The target is a bacterial protein containing a flavin reductase-like domain. The site addressed by an 86-residue minibinder spanned strands, loops and short stretches of helix, with several arginines among them.

Target sequence: MEDLREVMRHWVTGVSVVTAELEGRIHGMTVGSFVSISIDPPRIIVTLGNQTRTHKMVTQSGLFGVTFLTAEQQSVADRFAGVIPDEGDRMDGIEILRLAQNIPVIADGLGEMACRVIHQYNMPNSTLFVGEVLEARKEDKSTALIYGNRNYHPLEL

Starting binder: GVENMDLDELKERVEELEEEAEDITEETVEEVADVAQDLLEYLYANYGDGFLIDFLEVEDDDDVDEAKDKARRITNSIYNQYDVDR

Predicted starting complex, target first:
């Protein structure tokens, strides 16, 4: 398994935050696992660890948001990777937009999507969620946040 | 192995790291790094996209301050992402 980790250090991804809401609480998790399946029908994939709060919330609500982060949002990526001390509301200082079905997404990304879960595939420690995209929103931003080789990188689009 | 811990076991191990890292010294840094690596193995297996969390790995040339910072960031990630209350 060490060889797999070394190879995966060369895997380059965009950085996204998956958001969910349950009983008035919003939570989110930074992921590199976003995959576009198709535009018509509009389908995407994310993966979440089975024991995480975000997994519980997505499973119970059946809904989630996705925000593609900009290079200026590295602090947002760190917060939703959970590495910053939680001194209260994790959403403090984070602007939220509401899209279709009142689904929360983090504002000011490259773009945002509101999704409904249509399938989930359980694996030993994680779940693959297939989402139907209910609404997608493009922002006027041009520099993506990229993750690779243990670091964040900007990519001018 | 630690990658298969339930949440009660995870809570015990994260509290252990938090306590050991608080009083870290040059004499204890290796012991703290061992507990931190165990919890990082949990994260690799249980985050979902565990390769995203790889930046938390303690490196061979980390000093006491760097090791303490990484230990703190690992404990934060566990408390923030998993249902284990402080």
């Amino acid at each position: 398994m060490e060889d797999l980790r070394e190879v995966m250090r060369h895997w380059v991804t965009g950085v996204s935050v998956v958001t969910a809401e349950l009983e008035g609480r919003i939570h989110g998790m930074t992921v590199g696992s976003f995959v576009s399946i198709s535009i018509d029908p509009p389908r995407i994939i994310v993966t979440l660890g089975n024991q995480t709060r975000t997994h519980k919330m997505v499973t119970q609500s059946g809904l989630f948001g996705v925000t593609f982060l900009t290079a200026e949002q590295q602090s947002v990526a760190d917060r939703f990777a959970g590495v910053i001390p939680d001194e209260g509301d994790r959403m403090d200082g984070i602007e939220i937009l509401r899209l279709a079905q009142n689904i929360p997404v983090i504002a000011d990304g490259l773009g945002e999507m509101a999704c409904r879960v249509i399938h989930q595939y359980n694996m030993p420690n994680s779940t693959l969620f297939v989402g139907e995209v209910l609404e997608a929103r493009k922002e006027d931003k041009s520099t993506a946040l990229i993750y690779g080789n243990r670091n964040y990188h900007p990519l001018e689009l | 192995g630690v990658e298969n811990m339930d949440l009660d076991e995870l809570k015990e191990r994260v509290e252990e790291l938090e306590e050991e890292a608080e009083d870290i010294t040059e004499e204890t840094v290796e012991e703290v790094a061992d507990v931190a690596q165990d919890l990082l193995e949990y994260l690799y297996a249980n985050y979902g996209d565990g390769f995203l969390i790889d930046f938390l790995e303690v490196e061979d040339d980390d000093d006491v301050d760097e090791a303490k910072d990484k230990a703190r960031r690992i404990t934060n990630s566990i408390y923030n992402q998993y249902d284990v209350d402080r």

No binder described here was made or assayed; all structures and effects on binding are computed. Each candidate was built from the incumbent, the best design up to that point, and compared with it. Substitutions always refer to the binder.

The first candidate carried E57G, removing a loop glutamate that formed salt bridges with the target's R9 and R150. In the prediction, this left affinity far lower, and no reliable bound arrangement emerged. Glycine offers the arginines no charge and makes a loop more flexible, either of which could have contributed.

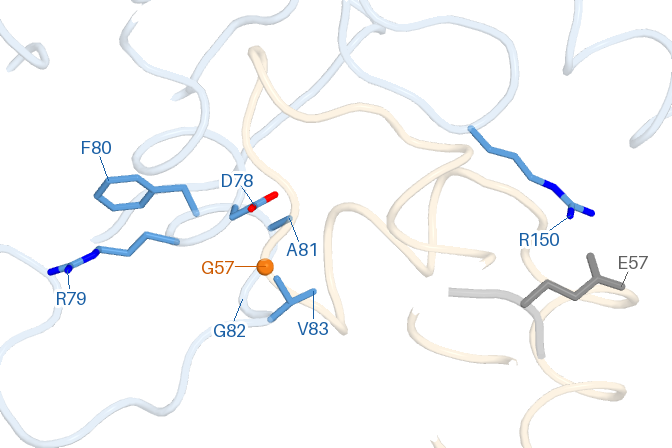
E57G overlaid on the earlier design's pose near the target's V83 and R150, with the old side chain gray, the new residue orange and target residues blue. In every panel, a dashed line is a polar contact in that particular model; the text goes by what most predictions agree on, which may be fewer bonds.

The next candidate combined E41Q and Y47W. E41, in the second helix, paired with the target's R5, while the loop residue Y47 lay against the target's M29 and hydrogen-bonded to the backbone at T30 and G49. This binder was predicted to hold far less well than the incumbent, and could not be placed with confidence. The lost charge, the bulkier ring or both may have been responsible.

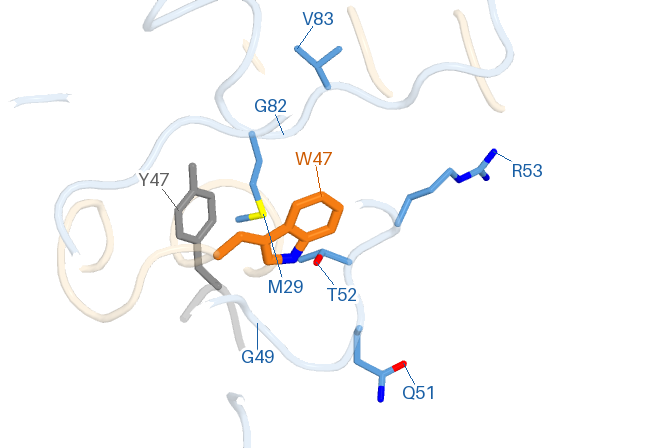
Y47W with the target's M29, G49, T52 and R53.

E41R changed only the glutamate that paired with the target's R5. Predicted binding dropped steeply, again without a trustworthy pose. Two arginines would be expected to repel, and since neither substitution preserved the acid, a negative charge probably mattered here.

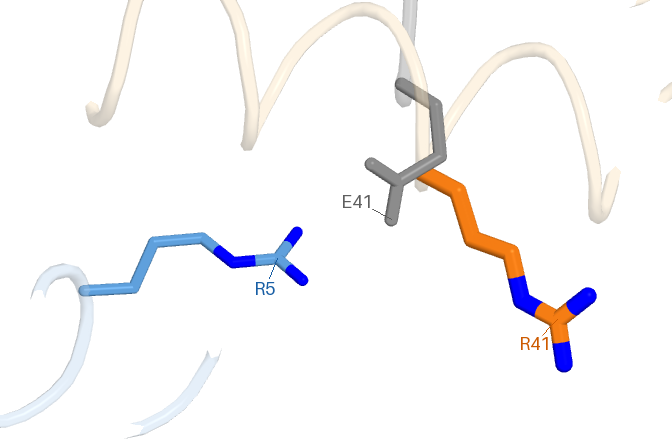
E41R laid onto the earlier design's pose beside the target's R5.

S77M replaced a serine in the third helix that hydrogen-bonded to the backbone of the target's A81 and, through its own backbone, to G82. The substitution seemed to enhance modelled affinity greatly, and this candidate became the incumbent. Methionine gave up the bond to A81 but kept the one to G82 and settled against that glycine. Elsewhere, the binder's G48 gained a backbone bond to the target's T47, while the binder's D54 and E57 lost their salt bridges. A flexible, nonpolar side chain may have covered the glycine's exposed surface well, though the contacts hardly explain so large a gain.

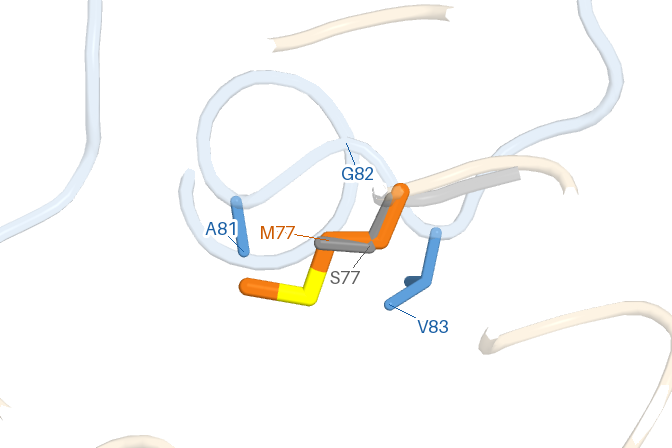
S77M with the target's A81, G82 and V83.

N46Y and N76S came together. N46, in the second helix, rested on the target's N125; N76, in the third, lay along the target's V83, I84 and P85 and bonded to the V83 backbone. The predicted affinity was sharply down. Tyrosine only grazed the target, serine shifted its hydrogen bonding to the target's G82 and I84, and the binder's Y47 lost its backbone bond to G49. Either substitution could have disturbed the fit.

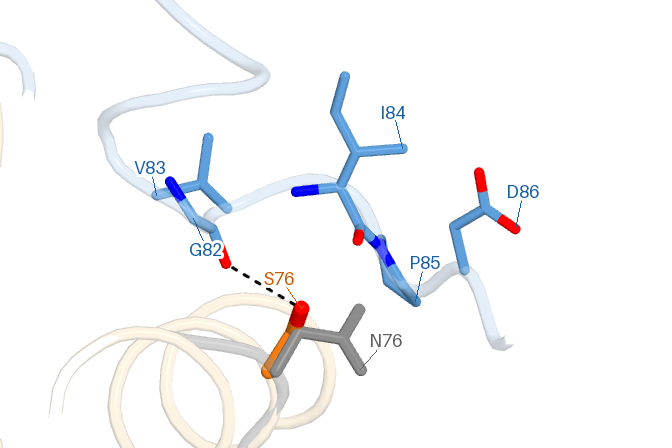
N76S with the target's loop from G82 to D86.

L52M and F55Q both altered the loop after the second helix. L52 touched the target's T30 and V31, F55 touched its V83, Y147 and R150, and each bonded to Y147 through its backbone. It would seem from the model that the pair raised affinity, and both joined M77 in the new incumbent. M52 reached the target's A81, Y147 and Y152, while Q55 kept only R150. The binder's F51 left the target's M8 and gained V15, T30 and V31. The likely benefit was better nonpolar packing by the loop as a whole, and neither substitution could be credited alone.

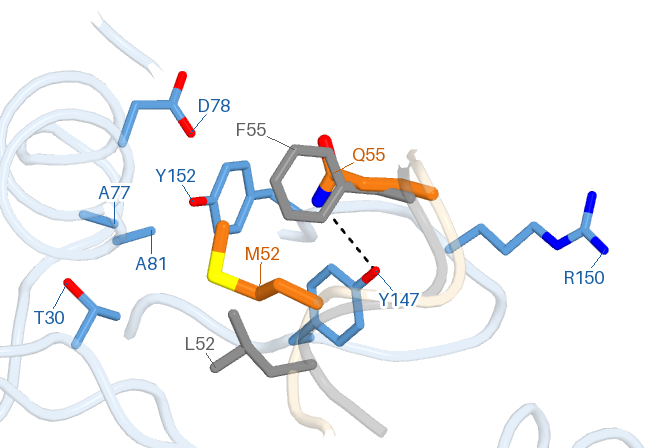
L52M and F55Q with the target's T30, A81, Y147, R150 and Y152.

M77A was paired with Y82F. M77 made its backbone bond to the target's G82, and the loop residue Y82 lay against the target's Q51 and T52 with a backbone bond to R53. This binder was predicted to stick less well than the incumbent. Both new residues kept those contacts, but the binder's Y47 moved from the target's T30 and G49 to A81. Perhaps shrinking residue 77 let that tyrosine drift, although the missing hydroxyl at 82 could not be excluded.

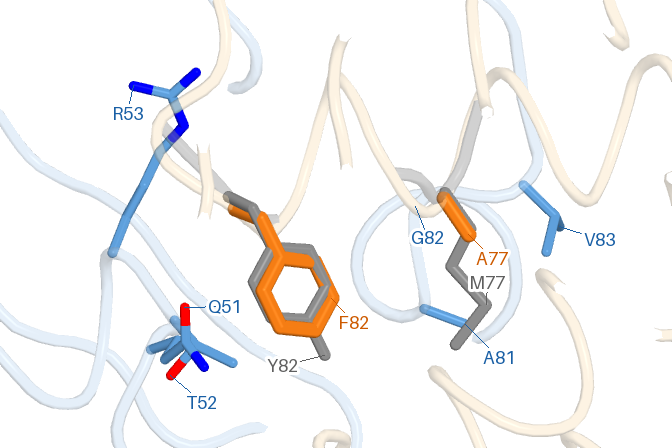
Y82F and M77A with the target's Q51 to R53 and A81 to V83.

N46W put a tryptophan in place of the asparagine that rested on the target's N125. Computed binding fell a long way. The ring touched more of the target, adding G49, N50 and Q51, but the binder's M5, Y47 and D49 each lost a hydrogen bond. As the tyrosine variant also suggested, a large aromatic group here may push its neighbours out of register, so wider contact need not mean a better fit.

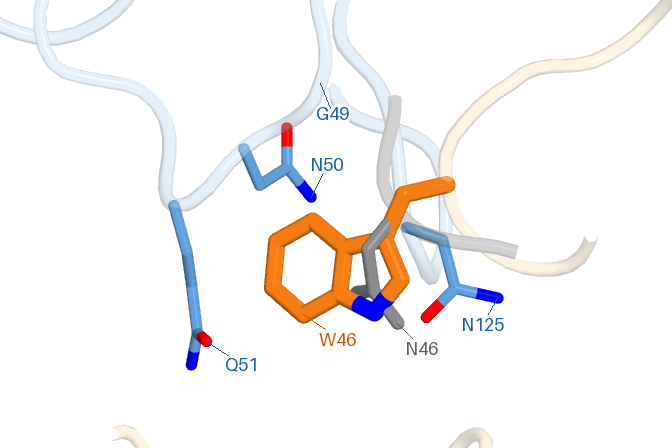
N46W with the target's G49, N50, Q51 and N125.

D49Q altered a loop aspartate that sat against the target's S33 and hydrogen-bonded to its backbone. The substitution appeared to diminish predicted affinity. Glutamine merely brushed the target's G32 and S33, and the binder's D83 lost its salt bridge to R53. A short carboxylate is a good acceptor for backbone NH groups, and a longer, neutral amide probably could not stand in for it.

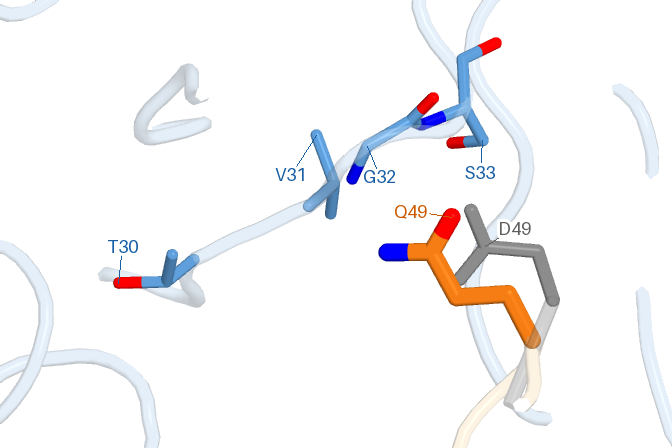
D49Q with the target's T30 to S33.

Another candidate joined Y47Q to D49N, changing the tyrosine that engaged the target's M29, T30 and G49 and the aspartate bonded to its S33. The prediction flagged affinity as down. Q47 kept the M29 contact without the hydrogen bonds, and N49 turned toward the target's M8. With both residues detached from the target's backbone, the loop was presumably less well anchored.

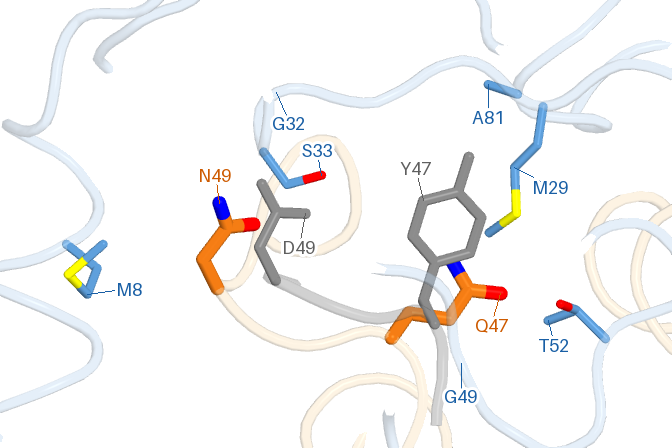
Y47Q and D49N with the target's M8, M29, S33 and G49.

D49R and Q81R introduced two arginines. D49 held the target's S33, and Q81, in the third helix, bonded to the target's backbone at R53, F80 and A81. The pair apparently left modelled affinity far lower. R49 moved to the target's W11 and T13, R81 gained M29 but lost F80, and the binder's Y47 again released G49. Long, positive side chains probably suited this arginine-rich site poorly, though their separate effects were unknown.

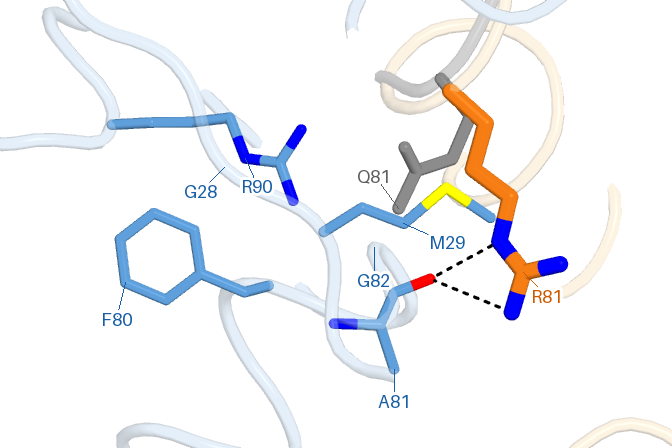
Q81R with the target's M29, F80, A81 and R90.

Y42D was tried with R73L. Y42, in the second helix, hydrogen-bonded to the target's Q51, and R73, in the third, leaned on its V83. The resulting binder was expected to hold much less tightly than the incumbent. Leucine still touched V83, but aspartate found no lasting partner, and the binder's Y47 lost its bonds to T30 and G49. Losing the reach of tyrosine 42 was a plausible cause, but it was not tested alone.

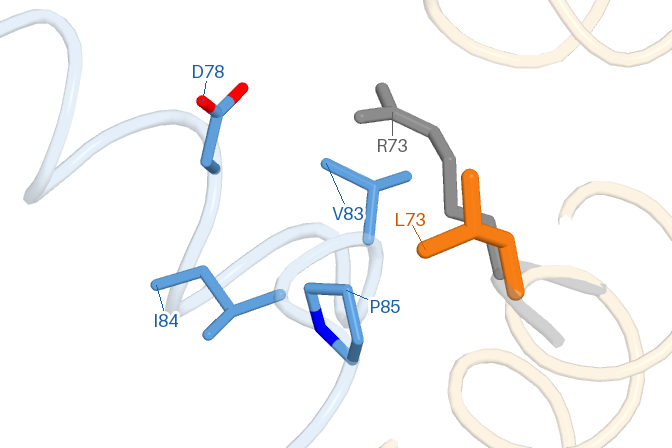
R73L with the target's D78, V83, I84 and P85.

E57Q and M77F followed. In the incumbent, E57 once more formed salt bridges with the target's R9 and R150, and M77 had its backbone bond to G82. Predicted binding dropped heavily. Q57 made only slight contact with R150. F77 spread over the target's A81 to V83, while the binder's R73 lost V83 and its D83 lost R53. The result fitted a need for charge at 57, as E57G had, but crowding by the rigid ring was also possible.

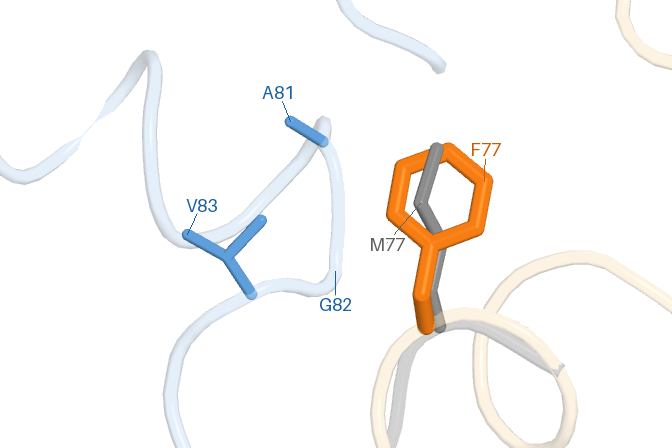
M77F with the target's A81, G82 and V83.

D49N, now on its own, swapped the aspartate bonded to the target's S33 for an amide of nearly the same shape. It seemed to weaken computed affinity. Asparagine again left S33 for the target's M8, and the binder's Y47 lost its bond to G49. Since all the replacements at 49 had given up the S33 bond, even this close mimic, the carboxylate itself was probably what the site favored.

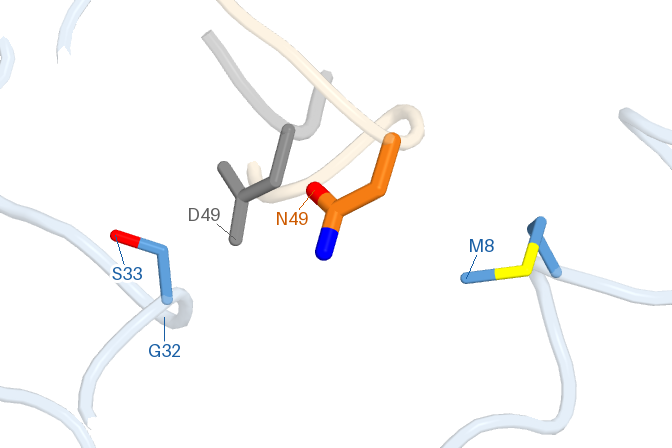
D49N with the target's M8, G32 and S33.

Q55H came with M77S, a return to the starting serine. Q55 lay against the target's R150, and M77 bonded to its G82 backbone. On predicted affinity, this candidate was marked far down. H55 added a hydrogen bond to the target's Y147 and serine regained the one to A81, but the binder's F51 withdrew from V15, T30 and V31. The new polar bonds seemingly did not repay the lost packing. The decline also agreed with the earlier advantage of methionine over serine.

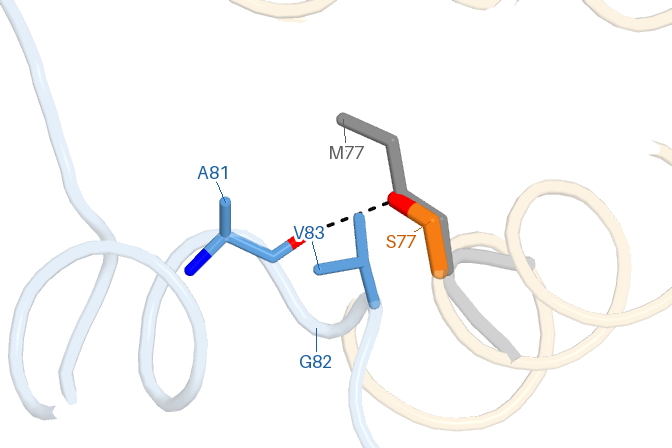
M77S with the target's A81, G82 and V83.

M5T and A45Q changed two residues with modest contacts. M5, in the N-terminal loop, bonded through its backbone to the target's Q51, and A45, in the second helix, just skimmed its N125. The model suggested that the pair left affinity much lower. The new residues kept these contacts, yet the binder's Y42, N46 and Y47 lost their links to Q51, N125 and G49, respectively. The second helix may have shifted, for reasons the contacts did not reveal.

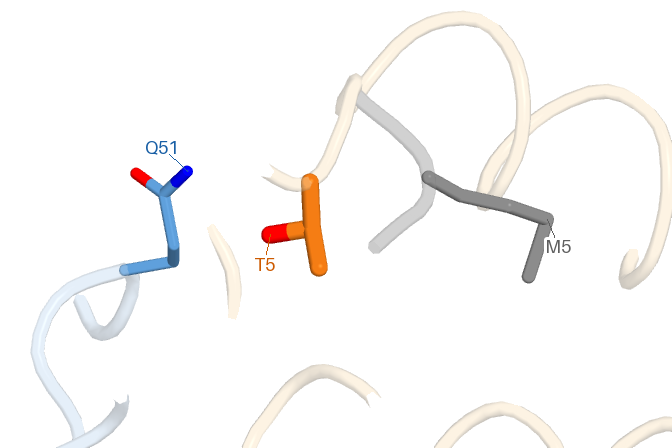
M5T with the target's Q51.

F51W enlarged a loop phenylalanine nestled among the target's T13, V15, T30, V31, G32 and Y147. This binder was predicted to stick about as well as the incumbent, which was retained. Tryptophan lay instead against the target's L4, R5 and M8, and the binder's M52 moved from A81 and Y152 to V31. The loop appeared to have an alternative packing arrangement of similar value.

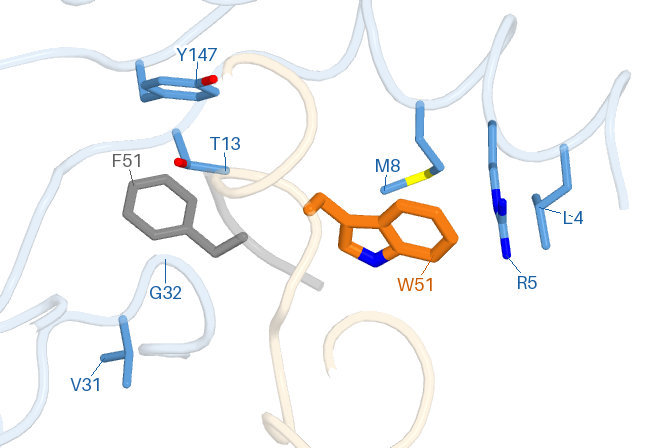
F51W with the target's L4, R5, M8, T13, V31 and Y147.

Y44M was combined with Q81A. Y44, in the second helix, lay against the target's R5, and Q81 bonded to the target's backbone at R53, F80 and A81. Modelled binding fell sharply. Methionine kept the R5 contact, but alanine retained only the backbone bond to R53. The binder's N80 traded the target's G82 for F80 and further contact with R90, and its N76 let go of V83. Glutamine's side-chain bonds may have positioned the third helix, though losing an aromatic ring beside an arginine could also have been costly.

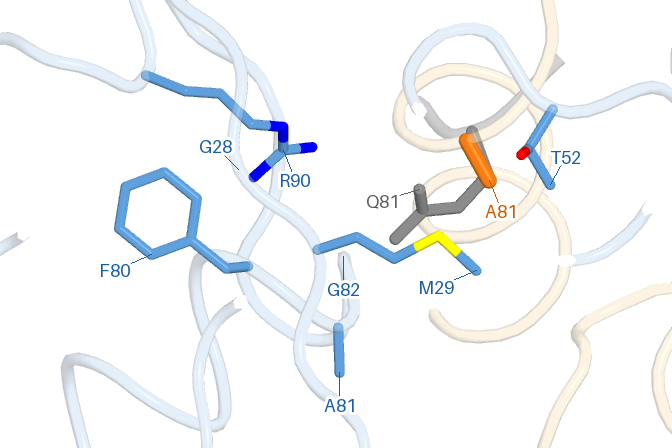
Q81A with the target's M29, F80, A81, G82 and R90.

The best design overall carried S77M, L52M and F55Q. It had a confidently modelled interface and was predicted to bind far better than the starting binder.

Final binder: GVENMDLDELKERVEELEEEAEDITEETVEEVADVAQDLLEYLYANYGDGFMIDQLEVEDDDDVDEAKDKARRITNMIYNQYDVDR

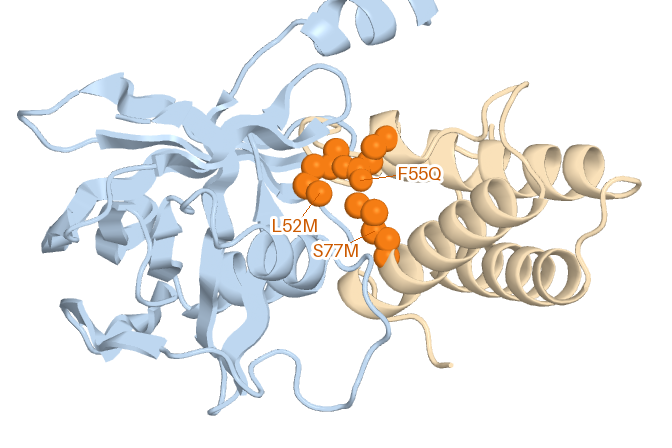
The final complex, with the target pale blue, the binder pale orange and the side chains that differ from the start as orange spheres.

For this target, the predictions favored acidic binder residues facing the arginines: E41 opposite the target's R5 and E57 opposite its R9 and R150, with the binder's E59 and D83 supplying further salt bridges. They also favored side chains that hydrogen-bond to exposed target backbone, most clearly aspartate at binder position 49 and, on evidence from paired substitutions, Y47, N76 and Q81. Nonpolar packing was best served by methionine at 77, an aromatic ring at 51, and methionine at 52 together with glutamine at 55.

The predictions argued against removing or reversing the charges at binder positions 41, 49 and 57, placing large rings at 46, or exchanging methionine 77 for serine. The backbone bond between the binder's Y47 and the target's G49 disappeared in many of the candidates predicted to be weaker, so the modelling favored substitutions that improved packing while leaving such bonds in place.